Engineer: The target is a hemerythrin-like domain-containing protein: MADTYADAIVKLEADHDRIEALFEKVDKAEGDEKQRLGIRVAGLVKIHMALEEEFLYPALRGNGHDDKLTEGLVEHDTGKLIINDVLSPDTDTDSFGPKLQVLGEQMEHHHKEEEQDGKGVFWMARNAHIDLKAMLKDMEAREAELQAQVAEDDLPAADMNYVEVSESS

The starting design is an 84-residue minibinder: SALSDLIPYIQFLVYKIKQAENGEAEEYEELLKEAQELRKEVEEYLKTAEKPERKFVRKFLDLLIRLEKNLERLIERAKERERR

Folding the sequences together gives this model.
Amino acid sequence: MADTYADAIVKLEADHDRIEALFEKVDKAEGDEKQRLGIRVAGLVKIHMALEEEFLYPALRGNGHDDKLTEGLVEHDTGKLIINDVLSPDTDTDSFGPKLQVLGEQMEHHHKEEEQDGKGVFWMARNAHIDLKAMLKDMEAREAELQAQVAEDDLPAADMNYVEVSESS
Amino acid sequence: SALSDLIPYIQFLVYKIKQAENGEAEEYEELLKEAQELRKEVEEYLKTAEKPERKFVRKFLDLLIRLEKNLERLIERAKERERR
Repeated sequence: MADTYADAIVKLEADHDRIEALFEKVDKAEGDEKQRLGIRVAGLVKIHMALEEEFLYPALRGNGHDDKLTEGLVEHDTGKLIINDVLSPDTDTDSFGPKLQVLGEQMEHHHKEEEQDGKGVFWMARNAHIDLKAMLKDMEAREAELQAQVAEDDLPAADMNYVEVSESS
Repeated sequence: SALSDLIPYIQFLVYKIKQAENGEAEEYEELLKEAQELRKEVEEYLKTAEKPERKFVRKFLDLLIRLEKNLERLIERAKERERR
């Protein structure tokens, strides 16, 4: 039987590669194509962050890693500020190039920090007492739900962990 | 871009505020000073930013303004605790 991934961390690493490759395509695209690819990558990052926040980060909390988790959540929040703007109906499409470049640079840095051998949250998860195969199953079910909501234009703006934003947004 | 260079400092500020929950007034006052300096840098960048970037840069300026207001509240609360 062809399985999707060996475990949750392999899945999340594959997400990082896919997201970074898509940002590369966004950088090279122009006009409507840049807009379409930019909206797609913002949606992918949004879903990816939700999976980390719902499954990975809670599993690591309280195990001596809380400072690193807080750092990661702050990095998610500044990315979400851009993601929520890009996905908003009233987004300024003339600034998609600058917005997506900043988002891509932030995500590349964030991904490298998560993947850092000996220090990153992925390394921590592999060295913790976590059932990463069970976590993968939960992530895949949740990802399918989130993808369906995106397809129906039914997924609300990403929630901030620490950054305060306008309640009317 | 210049904004990409500033975002790590904004992230550090948000992180430090979170880590300083129930902190001392002096600690929050130092963070407020740092936030105000970052705000000035973003404001200077905004003056010279190209038209497509300006509205976008404004979102980070608004973030800093909100952080400053939060710090002012935290300073006030910390001073009340310290006077007891």

Where does it sit?

Analyst: Its first and third helices lie across target helices and nearby loops. There, the target's hydrophobic V74, L81, I82, V102 and V163 mingle with its acidic D67, E71, D85 and E105. All structures and binding effects here are predictions, and experiments might show otherwise.

Engineer: What does Q11->N/V14->I/Y15->F do in helix 1?

Analyst: It scores above the start and becomes the working design. The shorter N11 keeps the hydrogen bond to target T78 but loses the one to Q106. I14 touches target V74, though no longer V163, and F15 adds target D67 to its contacts with T70 and E71. A snugger helix may explain the gain, but no mutation is isolated.

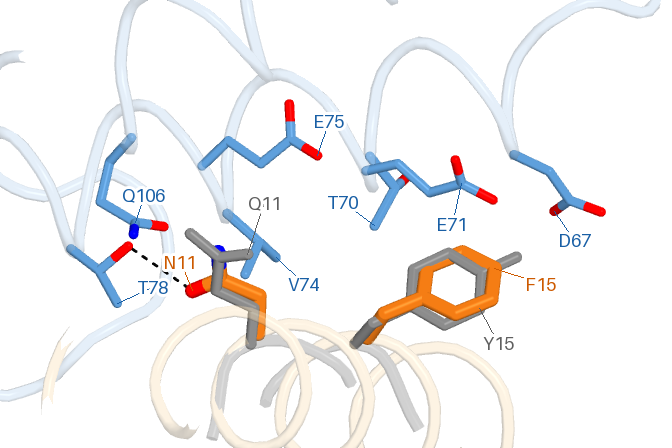
Q11->N/Y15->F, with old side chains gray, new ones orange, and target residues including D67, T70 and T78 blue. Here and below, any dashes link polar atoms that lie close in one sampled model; the text counts only contacts that most of the models share.

Engineer: And I7->R/P52->R/K59->R/R66->W?

Analyst: That mutant scores far below the working design, with no reliable placement. I7 originally rests against target Q106, and P52 against target D94 and S95. Long charged replacements may fit poorly, and losing proline may loosen the binder's loop.

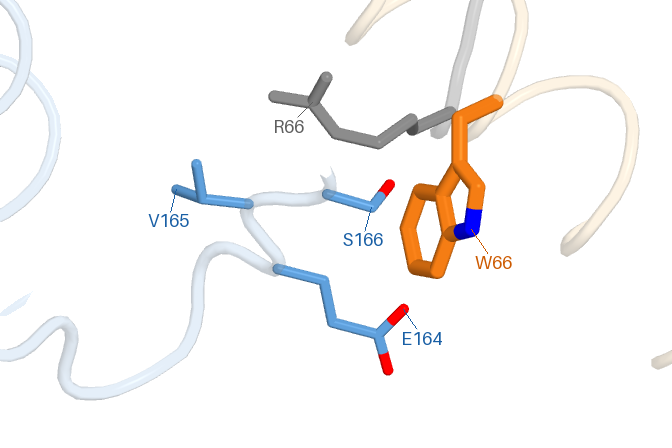
R66->W overlaid on the earlier pose, near target E164, V165 and S166.

Engineer: What about S1->N/I7->Y/F56->L/L63->M?

Analyst: It is far inferior by the score. Tyrosine might crowd target Q106, or methionine disturb the contact with target V163, but the pose is too uncertain to tell.

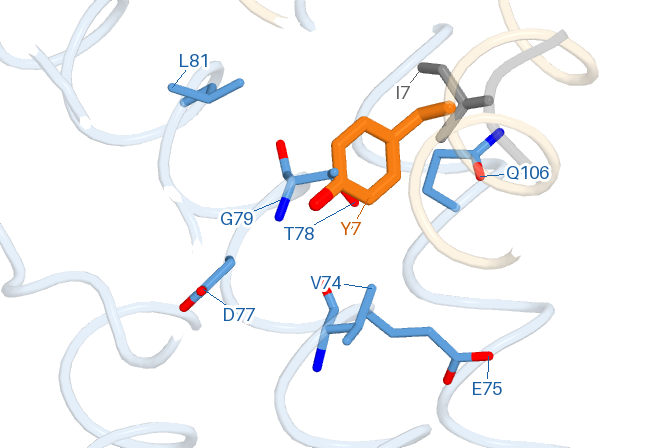
I7->Y overlaid on the earlier pose, near target T78 and Q106.

Engineer: How does K18->L/E53->Q/F56->G/R66->Y fare?

Analyst: It scores far below, without a dependable pose. Glycine removes the side chain that covers target I82, K99 and V102, and probably destabilizes helix 3 too.

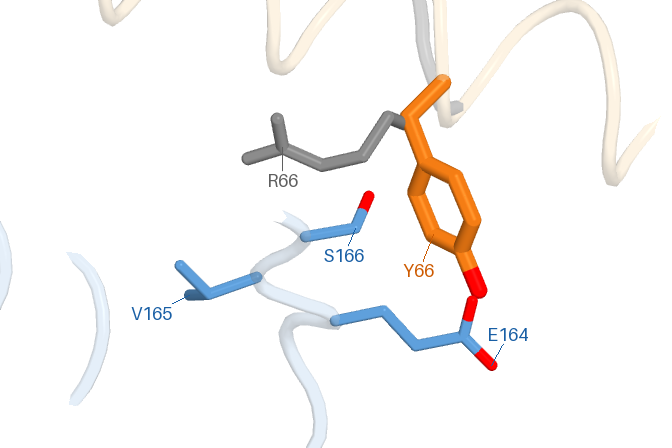
R66->Y overlaid on the earlier pose, near target E164, V165 and S166.

Engineer: And F15->R/E53->S/F60->D/R66->K?

Analyst: By the score it is far inferior, and its placement is unresolved. Two interface rings give way to charges. Aspartate seems especially costly where F60 meets the target's nonpolar L81 and I82.

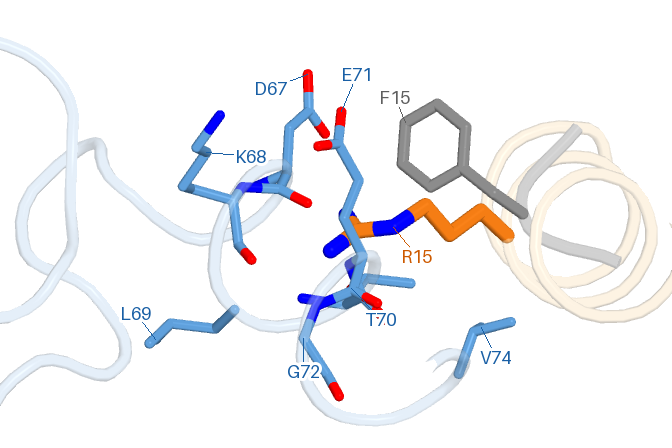
F15->R overlaid on the earlier pose, near target D67, T70 and E71.

Engineer: What happens with K18->F/F56->W/K59->R?

Analyst: This scores far below the working design. No trustworthy pose emerges, but tryptophan may be too bulky for the space F56 fills between target I82, K99 and V102.

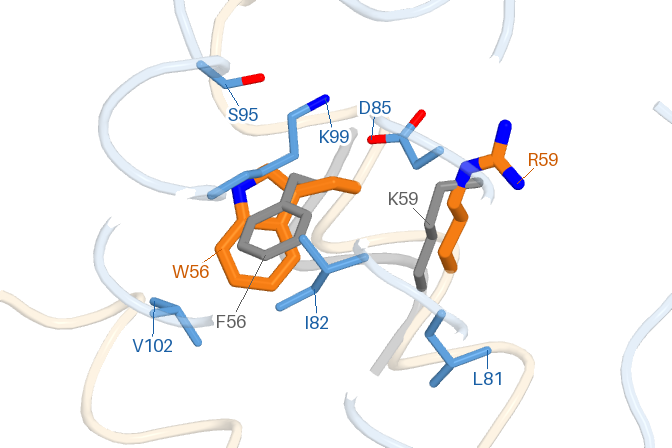
F56->W/K59->R near target I82, D85, K99 and V102.

Engineer: And K55->T/F56->L/K59->R/L74->F in helix 3?

Analyst: It is superior by the score and becomes the working design. Where K55 has no steady partner, T55 hydrogen-bonds to target D85 and K99 and touches D90. L56 keeps the ring's contacts and adds target D85, including a backbone hydrogen bond. R59 extends lysine's salt bridging from target D85 to D90 as well, plausibly through its broader charged group. F74 makes no lasting contact. Both F56->L and K59->R also occur in earlier low-scoring mutants, so their context seems to matter.

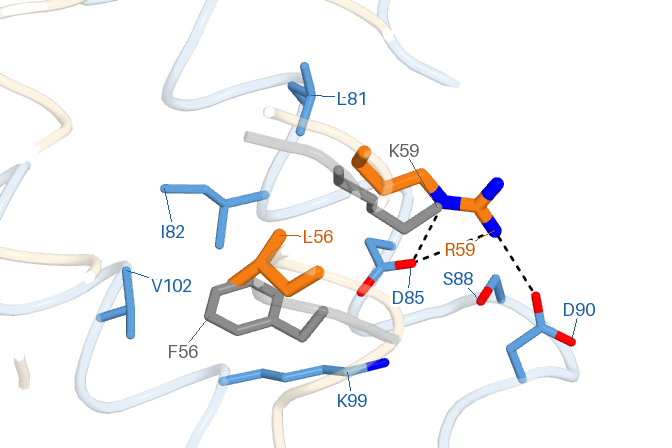
F56->L/K59->R near target I82, D85, D90 and K99.

Engineer: What does P8->R/K18->H/R84->Q do?

Analyst: It scores about level, so the working design stays. R8 reaches target H109, H18 preserves lysine's contacts with target T70 and Y162, and the terminal Q84 stays off the interface. Losses elsewhere, including L56's bond to target D85, may offset the gains.

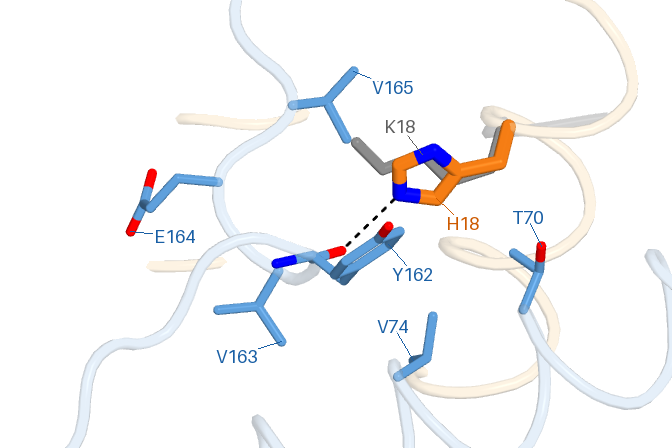
K18->H near target T70 and Y162.

Engineer: How about K18->V/L63->I/R66->M/R73->H?

Analyst: That scores below the working design. V18 loses the hydrogen bond to the target's Y162 backbone, and I63 keeps target L81 but loses V163. M66 touches target S166, apparently too little compensation, as T55 and L56 also lose their bonds to target D85.

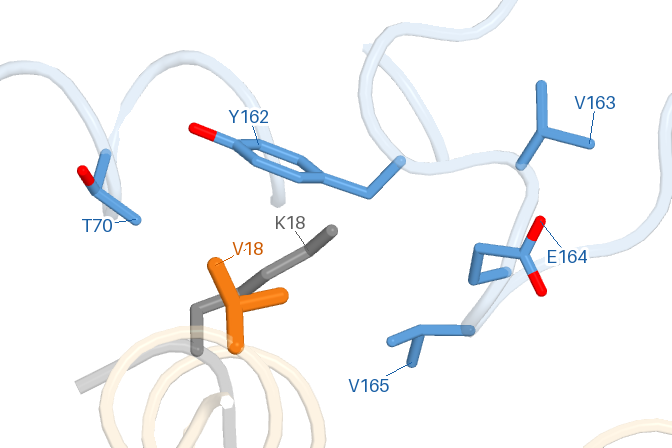
K18->V near target T70 and Y162.

Engineer: And S4->N/F15->Y/K51->R/L63->M?

Analyst: It is far inferior by the score, with no settled pose. These mild changes affect S4's hydrogen bond to target E105, K51's salt bridge to target D92 and L63's packing against target L81 and V163. The contacts do not reveal which matters.

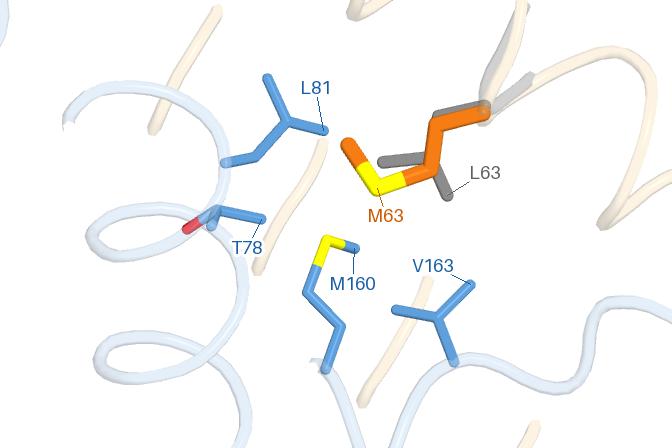
L63->M overlaid on the earlier pose, near target L81 and V163.

Engineer: What of N11->V/I14->L/F60->M/R73->Y?

Analyst: The mutant scores far below and cannot be placed reliably. Valine cannot supply N11's hydrogen bond to target T78, and methionine may cover target T78, L81 and I82 less well than F60's ring.

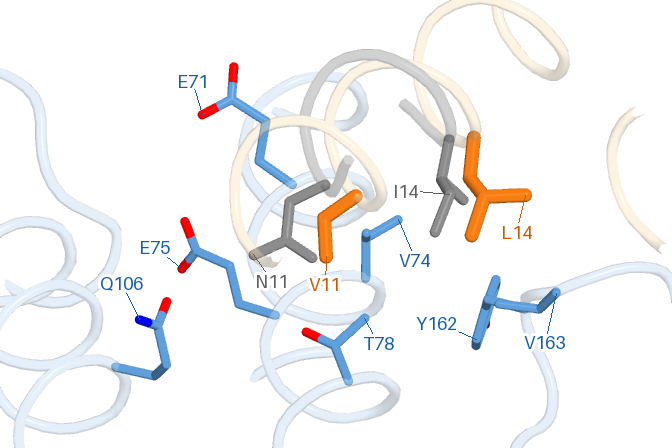
N11->V/I14->L overlaid on the earlier pose, near target V74, T78 and V163.

Engineer: And F15->M/K18->E/Q19->L/L56->F?

Analyst: By the score, it is far inferior. M15 loses contact with target D67, and L19 cannot hydrogen-bond to it. E18 drops the bond to target Y162, while T55 and the restored F56 lack bonds to target D85. Polar anchoring thus appears to suffer on both helices.

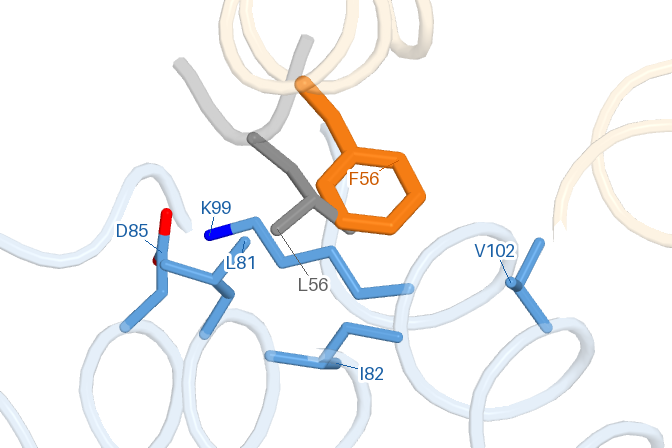
L56->F near target I82, D85, K99 and V102.

Engineer: How does L3->N/I7->Q/K51->H/P52->Q do?

Analyst: It scores far below, with its position in doubt. Mostly neutral histidine probably forfeits the salt bridge to target D92, and Q52 may relax the loop that meets target S95 and P98.

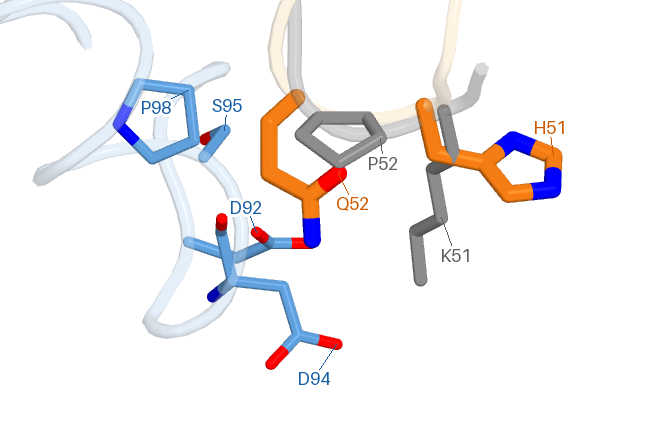
P52->Q/K51->H overlaid on the earlier pose, near target D92, S95 and P98.

Engineer: And I14->M/T55->D/L63->A?

Analyst: This is far inferior by the score. Both M14 and A63 lose target V163, and alanine only grazes target L81. D55 forms a salt bridge with target K99 but gives up target D85 and D90, which likely repel it.

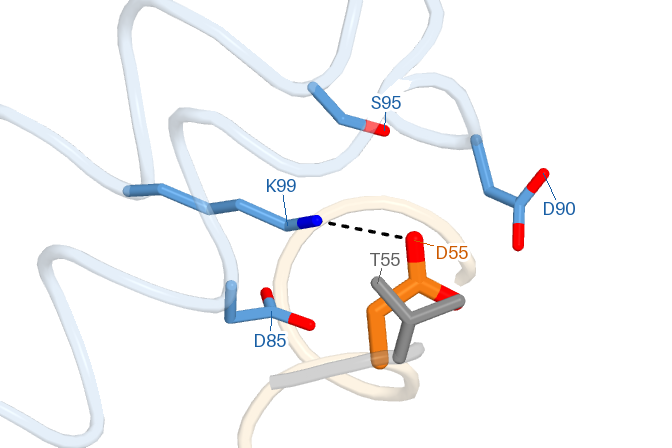
T55->D near target D85, D90 and K99.

Engineer: What about K18->I/Q19->H/T55->R?

Analyst: It scores below the working design. H19 retains the bond to target D67, but I18 loses that to target Y162. R55 pairs with target D85 yet sits close to the target's positive K99, and R59 loses its bridge to target D90. With the aspartate result, this suggests position 55 suits a neutral residue.

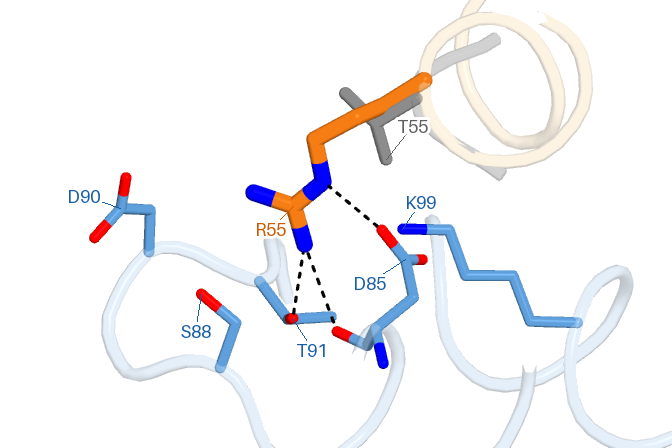
T55->R near target D85, T91 and K99.

Engineer: And P8->R/K18->H/P52->A?

Analyst: The score is about unchanged, and the working design stays. R8 again reaches target H109, H18 keeps the bond to target Y162, and A52 touches target S95 and P98 as proline does. Proline itself therefore seems dispensable.

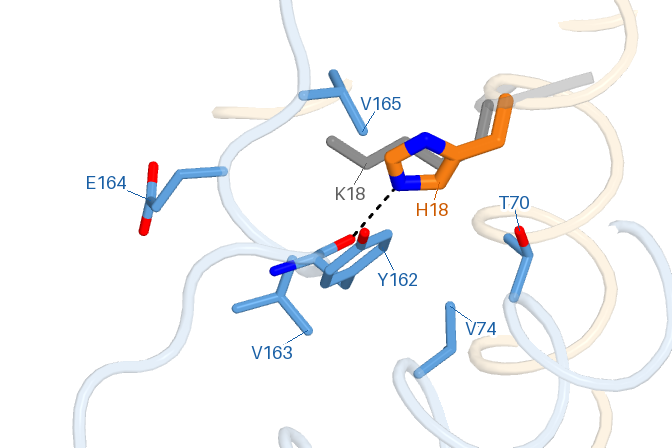
K18->H beside target T70, Y162 and V163.

Engineer: What does F15->H/L56->R/F60->I/L63->M give?

Analyst: It scores far below, with no credible pose. R56 would bring charge against the target's hydrophobic I82 and V102 and its positive K99, while I60 may leave part of the ring's space empty.

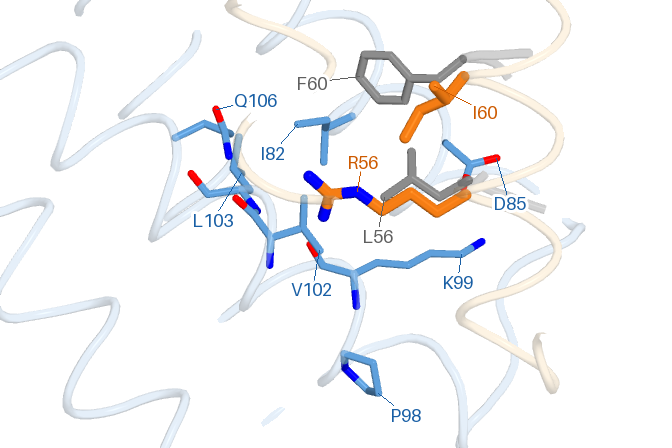
L56->R/F60->I overlaid on the earlier pose, near target I82, K99 and V102.

Engineer: Which design is best overall?

Analyst: The one carrying Q11->N/V14->I/Y15->F and K55->T/F56->L/K59->R/L74->F. It scores far above the start and has a confidently predicted interface: SALSDLIPYINFLIFKIKQAENGEAEEYEELLKEAQELRKEVEEYLKTAEKPERTLVRRFLDLLIRLEKNLERFIERAKERERR

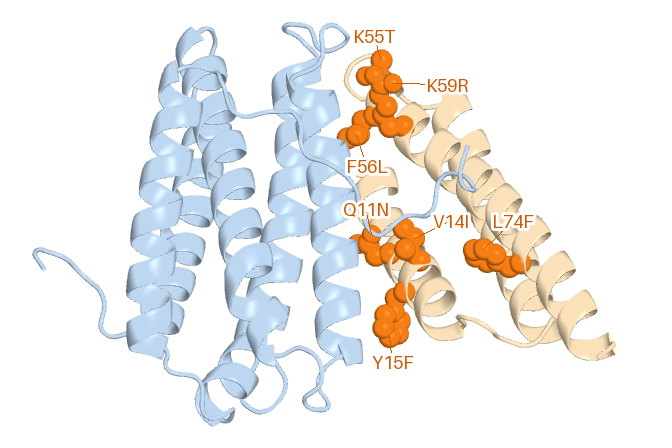
The final complex, with the target pale blue, the binder pale orange and side chains changed from the start as orange spheres.

Engineer: So what does this target want from a binder?

Analyst: The predictions favor hydrophobic packing bordered by polar anchors. Binder I14, L56, F60 and L63 cover target V74, L81, I82, V102 and V163, while binder F15 lies against target D67, T70 and E71. Around target D85, D90 and K99, the favored pairing is a small, neutral hydrogen-bonding residue at binder position 55 with arginine at 59.

They also favor hydrogen bonds from binder S4, N11 and Q19 to target E105, T78 and D67 respectively, lysine or histidine at 18 for the target's Y162 backbone, and binder K51 facing target D92, followed by a compact residue at 52.

Because the mutations come in groups, the cautions are inferences: avoid charge at binder positions 55, 56 and 60, glycine or tryptophan at 56, replacing leucine at 63, and stripping away the hydrogen bonds around the hydrophobic patch.